# Fitting a nanobody to a cyanobacterial HMA domain

Let's begin with a glutamine. It sits on a helix of our target, an HMA domain-containing protein from Cyanobacteriota, and like any glutamine it offers two kinds of chemistry: a carbon stem to lean against and an amide tip for hydrogen bonds.

Here is the target: MTLTLKVPKMACSACVNTITQAIRSVDTNATVQAEPKTKLVNIETQASATAIKEALASVGYPAA

And here is our starting nanobody: QVQLVESGGGLVQAGGSLRLSCAASGFTESINLMGWYRQAPGKQRELVAAILSNGFIVYADFVEGRFTISRGNAKNTVYLQMNSLSVEDTAVYYCATLTVDSGGDIKLYWGQGTQVTVSS

A model of the two together, with the target as the first chain:
Amino acid sequence: MTLTLKVPKMACSACVNTITQAIRSVDTNATVQAEPKTKLVNIETQASATAIKEALASVGYPAA
Amino acid sequence: QVQLVESGGGLVQAGGSLRLSCAASGFTESINLMGWYRQAPGKQRELVAAILSNGFIVYADFVEGRFTISRGNAKNTVYLQMNSLSVEDTAVYYCATLTVDSGGDIKLYWGQGTQVTVSS
Repeated sequence: MTLTLKVPKMACSACVNTITQAIRSVDTNATVQAEPKTKLVNIETQASATAIKEALASVGYPAA
Repeated sequence: QVQLVESGGGLVQAGGSLRLSCAASGFTESINLMGWYRQAPGKQRELVAAILSNGFIVYADFVEGRFTISRGNAKNTVYLQMNSLSVEDTAVYYCATLTVDSGGDIKLYWGQGTQVTVSS
């Protein structure tokens, strides 16, 4: 499935890497496109939206 | 039964160091994240540092290079080396784990916490 989440704390490329690694810890095959300027993250994953959101929150980048 | 046991807290003078340890037991699933979180009185619990199953490490901004998270040789053990401590680091420090099963279900577990007190 495809998810679009807003991550307000995403400000730079280091944030993008953290967000990407958190999502891939849930689904190693996930495709992640994160844009710090818009704070939007587009995710193609087999994992649930709840699992993705919890992983992001756990690394300090909760989705809005 | 799942258990997280923190140790290593205590009283330390400002500028000093402490090393926290967390041992996880009773898990039947692989742990996707182990981390340290802290809560000072009247504040919300906040991330300090986390390590993912693939070895990727996250630090909160306030850590500013002073703390180091690491894994022990023993399975499901994590450490937090805390250097250059200040009074503002005074809090209860909690170990936490996140697991994800094959069905995508998330489980988040918390330890009982260990008190860190930094005196000026």

That glutamine is the target's Gln21. Numbering runs sequentially along each chain, with no antibody scheme. Nothing here is measured in a lab: the structures are predictions, and each outcome is a model's judgement of the interface. In every trial, a script mutates the best nanobody so far, which we'll call the working design.

## 1. Leu52Lys+Leu98Ile

We start with Leu52Lys in CDR2 and Leu98Ile in CDR3, and predicted affinity decreases. One mutation adds a charge, and the other moves a branch closer to the backbone. The model cannot place either nanobody reliably on the target, so we have no contacts to explain the result. We keep the starting sequence.

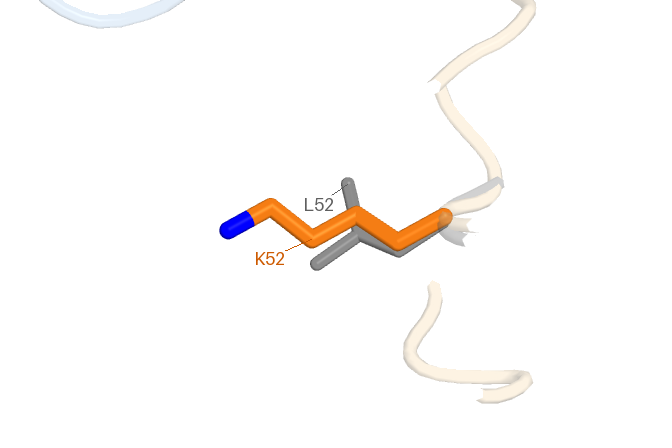
Leu52Lys, with the old binder laid onto the new pose, shows the old side chain in gray and the new in orange, while target residues, otherwise blue, are too distant to draw. Here and below, any dashes link polar atoms that lie close in one sampled model; the description keeps to bonds found in a majority of the models.

## 2. Ile57Pro+Gly104Leu

With Ile57Pro in CDR2 and Gly104Leu in CDR3, the modelled interaction gets much stronger. The nanobody now has a definite pose, with Leu104 resting against the target's loop residues Asp27, Gln46 and Ala47. Leucine supplies a packing surface that glycine lacks. Pro57 makes no consistent contact, but it may stiffen CDR2, so we can't divide the credit. Both mutations enter the working design.

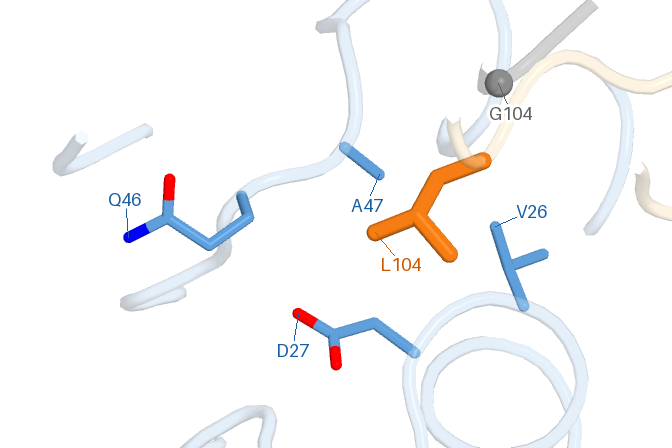
Gly104Leu is shown beside the target's Val26, Asp27, Gln46 and Ala47.

## 3. Asn32Leu+Val100Thr

Next come Asn32Leu in CDR1 and Val100Thr in CDR3, and the nanobody is less likely to bind, by the model. Position 32 trades a hydrogen bond to the target's Ser25 backbone for packing on Val26, which the more polar Thr100 lets go. CDR3 gains contacts with target Ala55 and Ser48, but Leu104 leaves its loop patch. That rearrangement may cost more than it returns.

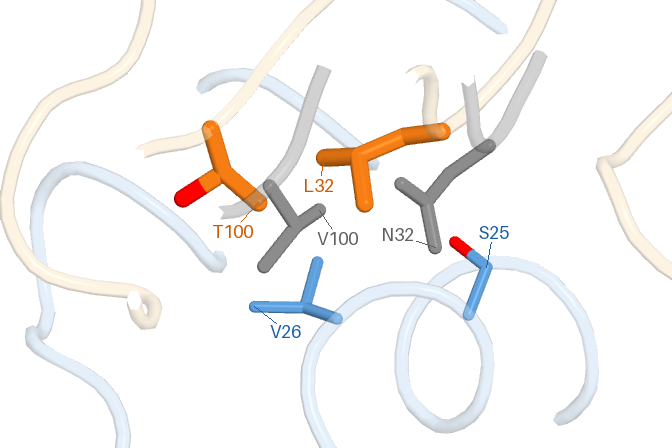
Asn32Leu+Val100Thr appears with target residues Ser25 and Val26.

## 4. Leu98Phe+Val100Leu

Leu98Phe+Val100Leu enlarges two CDR3 side chains, and predicted affinity decreases sharply. Phe98 only grazes the target, as the leucine does, and Leu100 keeps the contact with target Val26. The losses lie further along the loop: Leu104 parts from the target's Asp27, and Ile106 from its Val26. Perhaps the added bulk displaces these neighbors.

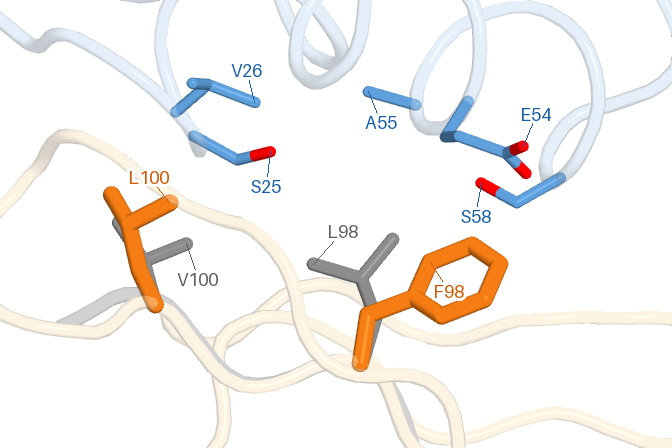
Leu98Phe+Val100Leu is drawn with the target's Ser25, Val26, Glu54, Ala55 and Ser58.

## 5. Leu98Asn+Val100Tyr

At the same positions, Leu98Asn+Val100Tyr makes the modelled interaction much weaker. In the working design, Leu98 brushes target Ala55 and Ser58, while Val100 meets target Val26. The variant has no dependable pose. A polar amide and a large ring may suit this compact, mostly nonpolar surface poorly.

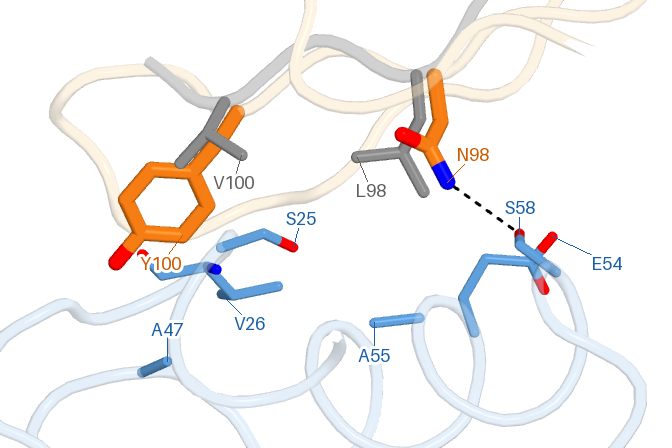
Here is Leu98Asn+Val100Tyr with target residues including Val26, Ala55 and Ser58.

## 6. Asn32Ala+Ile106Val

Now we try Asn32Ala in CDR1 with Ile106Val in CDR3, and predicted affinity increases greatly. Ala32 lies against the target's Ser25, giving up asparagine's hydrogen bond. Val106 keeps isoleucine's target partners, Val26, Ala51 and Glu54.

Meanwhile, the binder's Leu33 settles onto target Ser58, and its Leu98 onto target Ala55. Smaller side chains plausibly let the surfaces come closer, though either mutation could be responsible. We carry both forward, alongside Pro57 and Leu104.

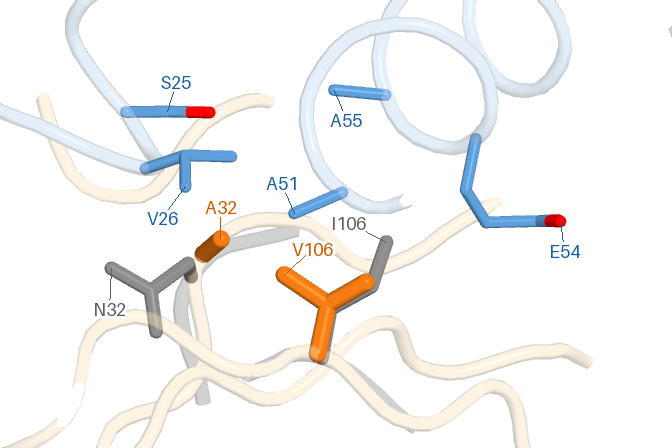
Asn32Ala+Ile106Val is shown with the target's Ser25, Val26, Ala51, Glu54 and Ala55.

## 7. Leu52Asp+Val58Ile

Moving to CDR2, Leu52Asp+Val58Ile leaves the nanobody far less likely to bind, by the model. Beforehand, Leu52 leans on the target's Gln21, and Val58 on its Thr18 and Val59. Afterward, the placement is uncertain. Burying aspartate's charge could be costly, although the larger isoleucine might also crowd the interface.

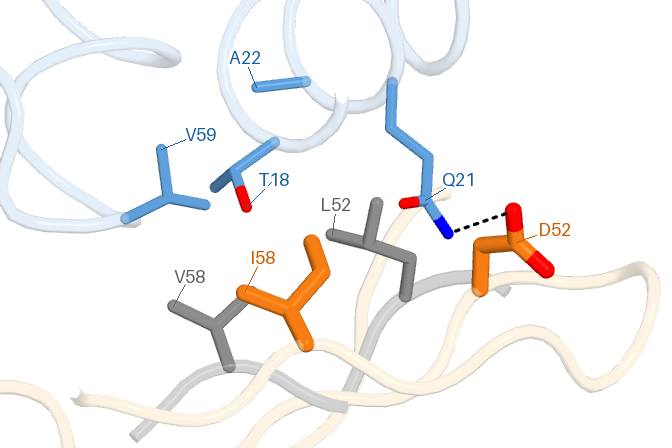
Leu52Asp+Val58Ile appears beside target Thr18, Gln21, Ala22 and Val59.

## 8. Ala32Pro+Leu52Phe

With Ala32Pro+Leu52Phe, the modelled interaction gets weaker. Pro32 still meets target Ser25, and Phe52 spreads from target Gln21 onto Ala22 and Ser25. But look at the neighbors: the binder's Leu33 shifts from target Ser58 to Val59, and the binder's Val58 loses that same valine. The ring may gain its contacts by disturbing the surrounding fit, and proline may constrain CDR1.

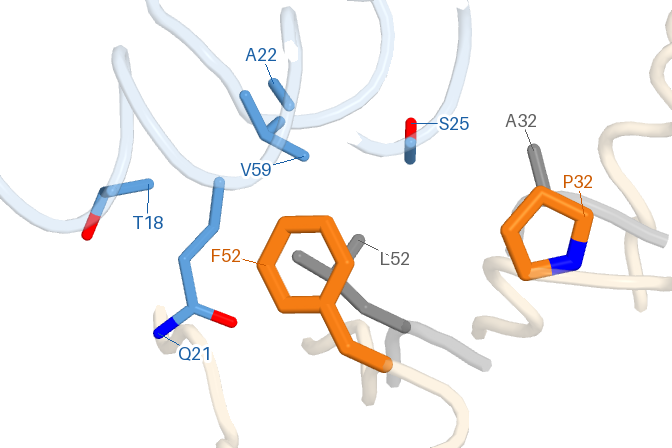
Ala32Pro+Leu52Phe is drawn with the target's Thr18, Gln21, Ala22, Ser25 and Val59.

## 9. Leu33Ile+Leu108Phe

Pair Leu33Ile in CDR1 with Leu108Phe in CDR3, and predicted affinity decreases. Position 33 exchanges the target's Ser58 for Ala55 and Val59. Phe108 presses on that serine, which Leu108 only skims. Over in CDR2, Phe56 loses target Asn17, suggesting that even modest hydrophobic swaps can shift the whole nanobody.

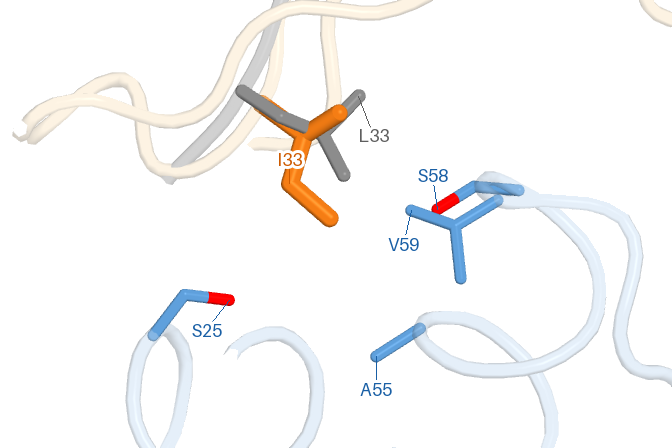
Leu33Ile is shown among target residues Ser25, Ala55, Ser58 and Val59.

## 10. Leu52Phe+Asn54Thr

The CDR2 pair Leu52Phe+Asn54Thr makes binding less likely, by the model. Phe52 again covers more of the target, and again Leu33 slips from target Ser58 while Val58 loses target Val59. That repetition points to phenylalanine as the source of the rearrangement. The shorter Thr54 also lacks asparagine's hydrogen bond to target Gln21, so both mutations may contribute to the decline.

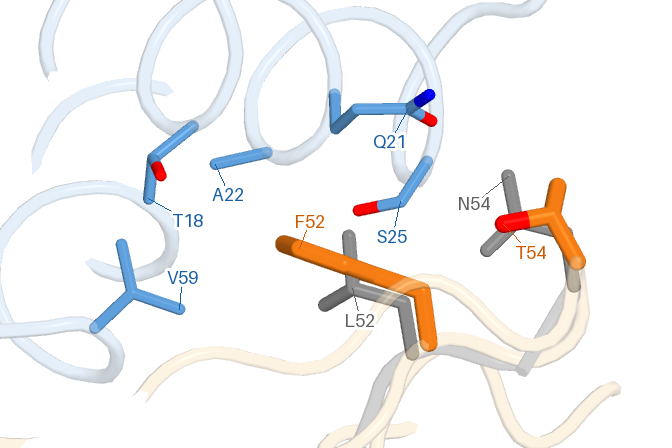
Leu52Phe+Asn54Thr appears with the target's Thr18, Gln21, Ala22, Ser25 and Val59.

## 11. Leu52Asn+Leu108Phe

For Leu52Asn+Leu108Phe, predicted affinity decreases steeply. Leu52's packing on target Gln21 and Leu108's light touch on target Glu54 and Ser58 give way to an unresolved pose. Since Phe108 is compatible with a defined pose in trial 9, suspicion falls on the polar residue at 52, though it isn't tested alone.

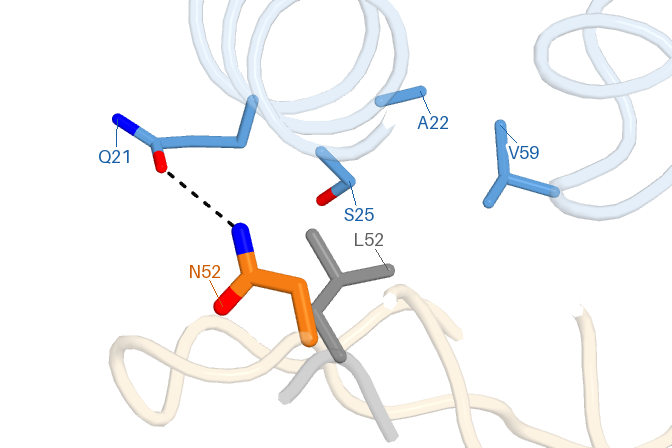
Leu52Asn is drawn near target Gln21, Ala22, Ser25 and Val59.

## 12. Ala32Pro+Lys107Asp

Here Ala32Pro joins Lys107Asp in CDR3, and the modelled interaction gets far weaker. The contacts don't explain it: position 32 stays on target Ser25, and neither residue at 107 holds a lasting contact. One possibility is electrostatic, since the new negative charge sits in a loop that lies against the target's acidic Asp27 and Glu54.

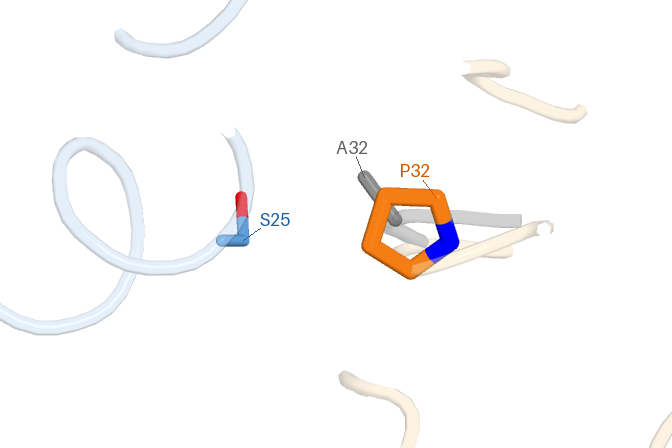
Ala32Pro is shown next to the target's Ser25.

## 13. Leu52Tyr+Phe56Val

Leu52Tyr+Phe56Val adds one ring to CDR2 and removes another, and the model finds binding much less likely. Tyr52 covers the target's Gln21, Ala22 and Ser25, even hydrogen bonding to the Ala22 backbone. Val56 keeps target Gln21 but lacks phenylalanine's reach to Asn17 and Thr18, and the binder's Leu33 shifts again. The new hydrogen bond apparently cannot offset those changes.

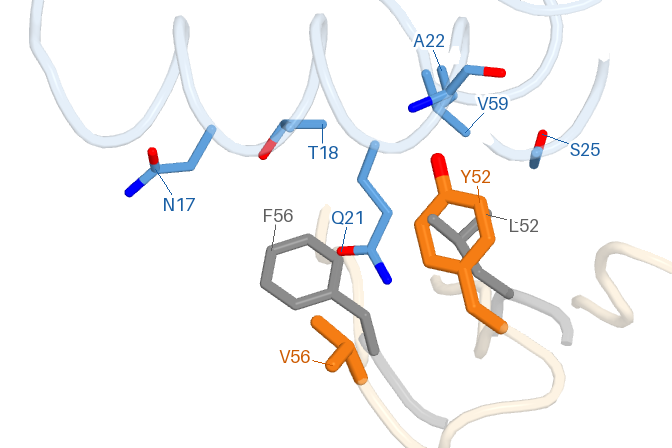
Leu52Tyr+Phe56Val appears with target residues including Asn17, Thr18, Gln21 and Ala22.

## 14. Leu104Gly+Lys107Asp

With Leu104Gly+Lys107Asp, predicted affinity decreases by a wide margin. Back to glycine, position 104 gives up its packing on the target's Asp27, Gln46 and Ala47 and makes only glancing contacts. The binder's Asp105 gains a hydrogen bond to target Ser48, while Asp107 finds no steady partner. This fits a useful role for Leu104, but remember that Lys107Asp also accompanies the large drop in trial 12.

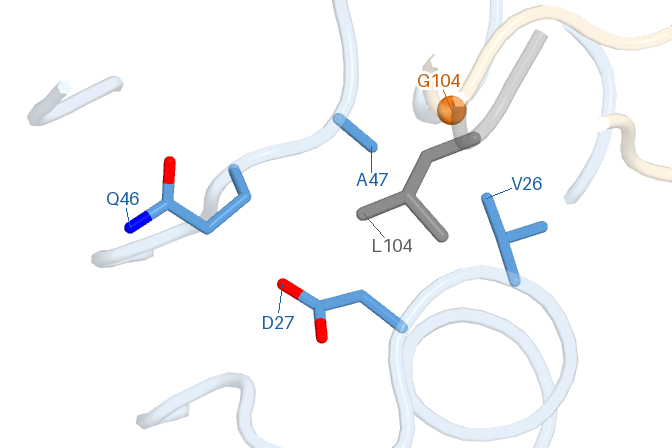
Leu104Gly is drawn with the target's Val26, Asp27, Gln46 and Ala47.

## 15. Ala50Arg+Leu52Ile

Back in CDR2, Ala50Arg+Leu52Ile makes the modelled interaction much weaker. The working design's Ala50 just reaches target Ser58, and its Leu52 rests on target Gln21. The variant cannot be placed with confidence. There may be no room for a long, charged arginine, and isoleucine's different branching could matter too.

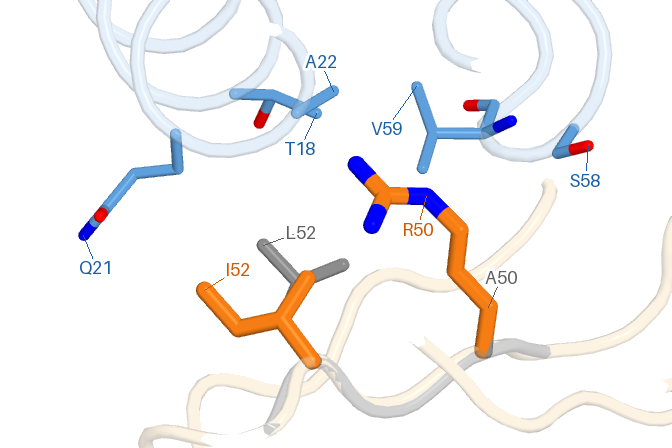
Ala50Arg+Leu52Ile is laid onto the earlier design's pose, beside target Thr18, Gln21, Ala22, Ser58 and Val59.

## 16. Phe56Ile+Leu104Trp

Given Phe56Ile+Leu104Trp, the nanobody is far less likely to bind, by the model. Tryptophan meets the same target loop residues as leucine, so its bulk brings no new partners. Ile56, like valine earlier, holds target Gln21 but loses Asn17 and Thr18. That shared loss suggests a broad ring spans this helix better than a branched side chain.

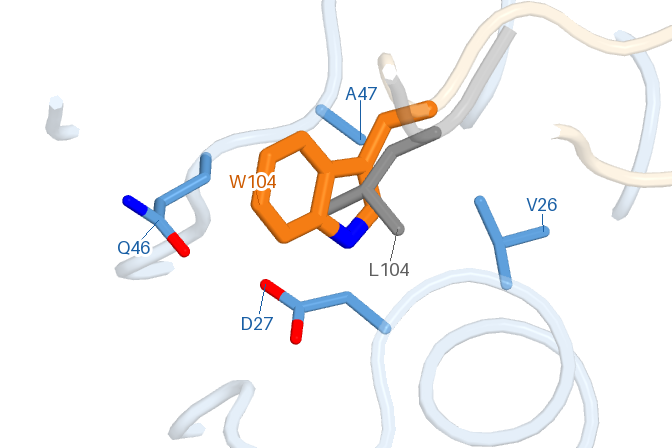
Leu104Trp is shown against target Val26, Asp27, Gln46 and Ala47.

## 17. Asn54Lys+Leu98Ser

Asn54Lys+Leu98Ser brings a large decrease in predicted affinity. Lys54 loses the hydrogen bond to target Gln21, Ser98 loses the packing on target Ala55, and neither finds a stable replacement. Val106 also separates from target Glu54. Lysine may be too long and flexible for the first job, and serine too small and polar for the second.

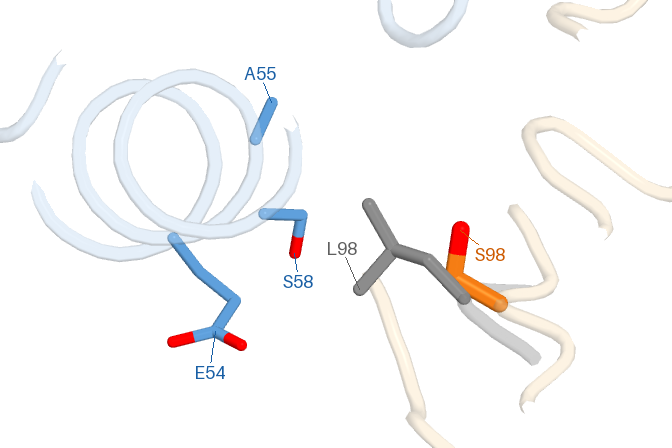
Leu98Ser appears with the target's Glu54, Ala55 and Ser58.

## 18. Val58Tyr+Leu108Tyr

With Val58Tyr+Leu108Tyr, the modelled interaction gets far weaker. Tyr58 keeps target Val59 but leaves Thr18 for Gly60 and Tyr61. Tyr108 goes beyond leucine's faint contacts, packing against target Glu54 and hydrogen bonding to Ser58. However, the binder's framework Tyr37 loses its hydrogen bond to that serine's backbone, and Phe56 loses target Asn17. The rings may lever the nanobody out of its seat.

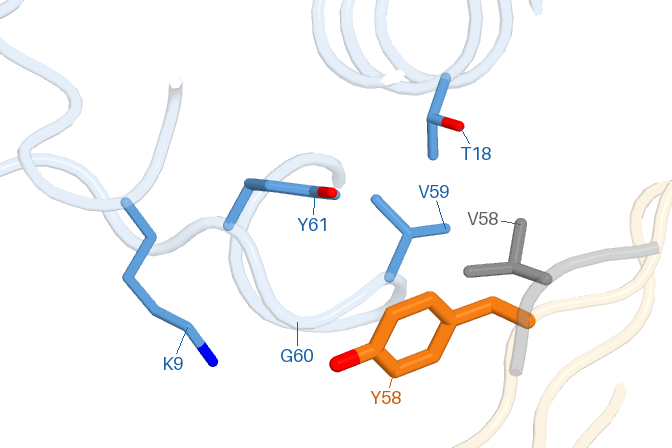
Val58Tyr is drawn with target Lys9, Thr18, Val59, Gly60 and Tyr61.

## What this target wants from a binder

The best design carries Asn32Ala+Ile57Pro+Gly104Leu+Ile106Val, from trials 2 and 6. Its interface is modelled with confidence, and its predicted affinity is far above that of the start.

Here is its sequence: QVQLVESGGGLVQAGGSLRLSCAASGFTESIALMGWYRQAPGKQRELVAAILSNGFPVYADFVEGRFTISRGNAKNTVYLQMNSLSVEDTAVYYCATLTVDSGLDVKLYWGQGTQVTVSS

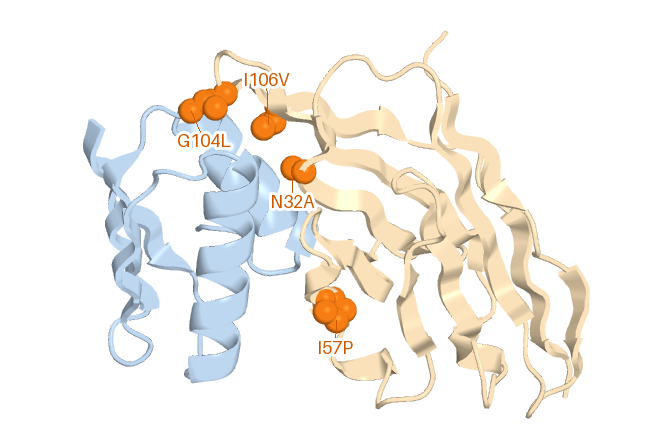
The whole final complex shows the target in pale blue and the binder in pale orange, with side chains that differ from the start as orange spheres.

Because the mutations come in pairs, preferences at single positions remain inferences. Around the target's Gln21, where we began, the predictions favor a leucine at binder position 52 for packing, an asparagine at 54 for a hydrogen bond, and a phenylalanine at 56 that also reaches target Asn17 and Thr18.

Around the target's Ser58 and Val59, they favor keeping the binder's Leu33, Leu47 and compact Val58, with Tyr37 supplying a hydrogen bond to the backbone. A small alanine at binder position 32 suits target Ser25.

In CDR3, they favor moderate aliphatic side chains: Leu98 on target Ala55, Val100 and Val106 around target Val26, and Leu104 on the target's loops. Pro57 and Lys107 stay in the binder despite making no steady contact.

As for what to avoid, the predictions go against designs with charged or polar residues at the nonpolar packing positions, arginine at 50, proline at 32, aspartate at 107, or added rings at 52, 58 and in CDR3. They favor a close fit of mostly modest side chains, each leaving its neighbors' contacts intact.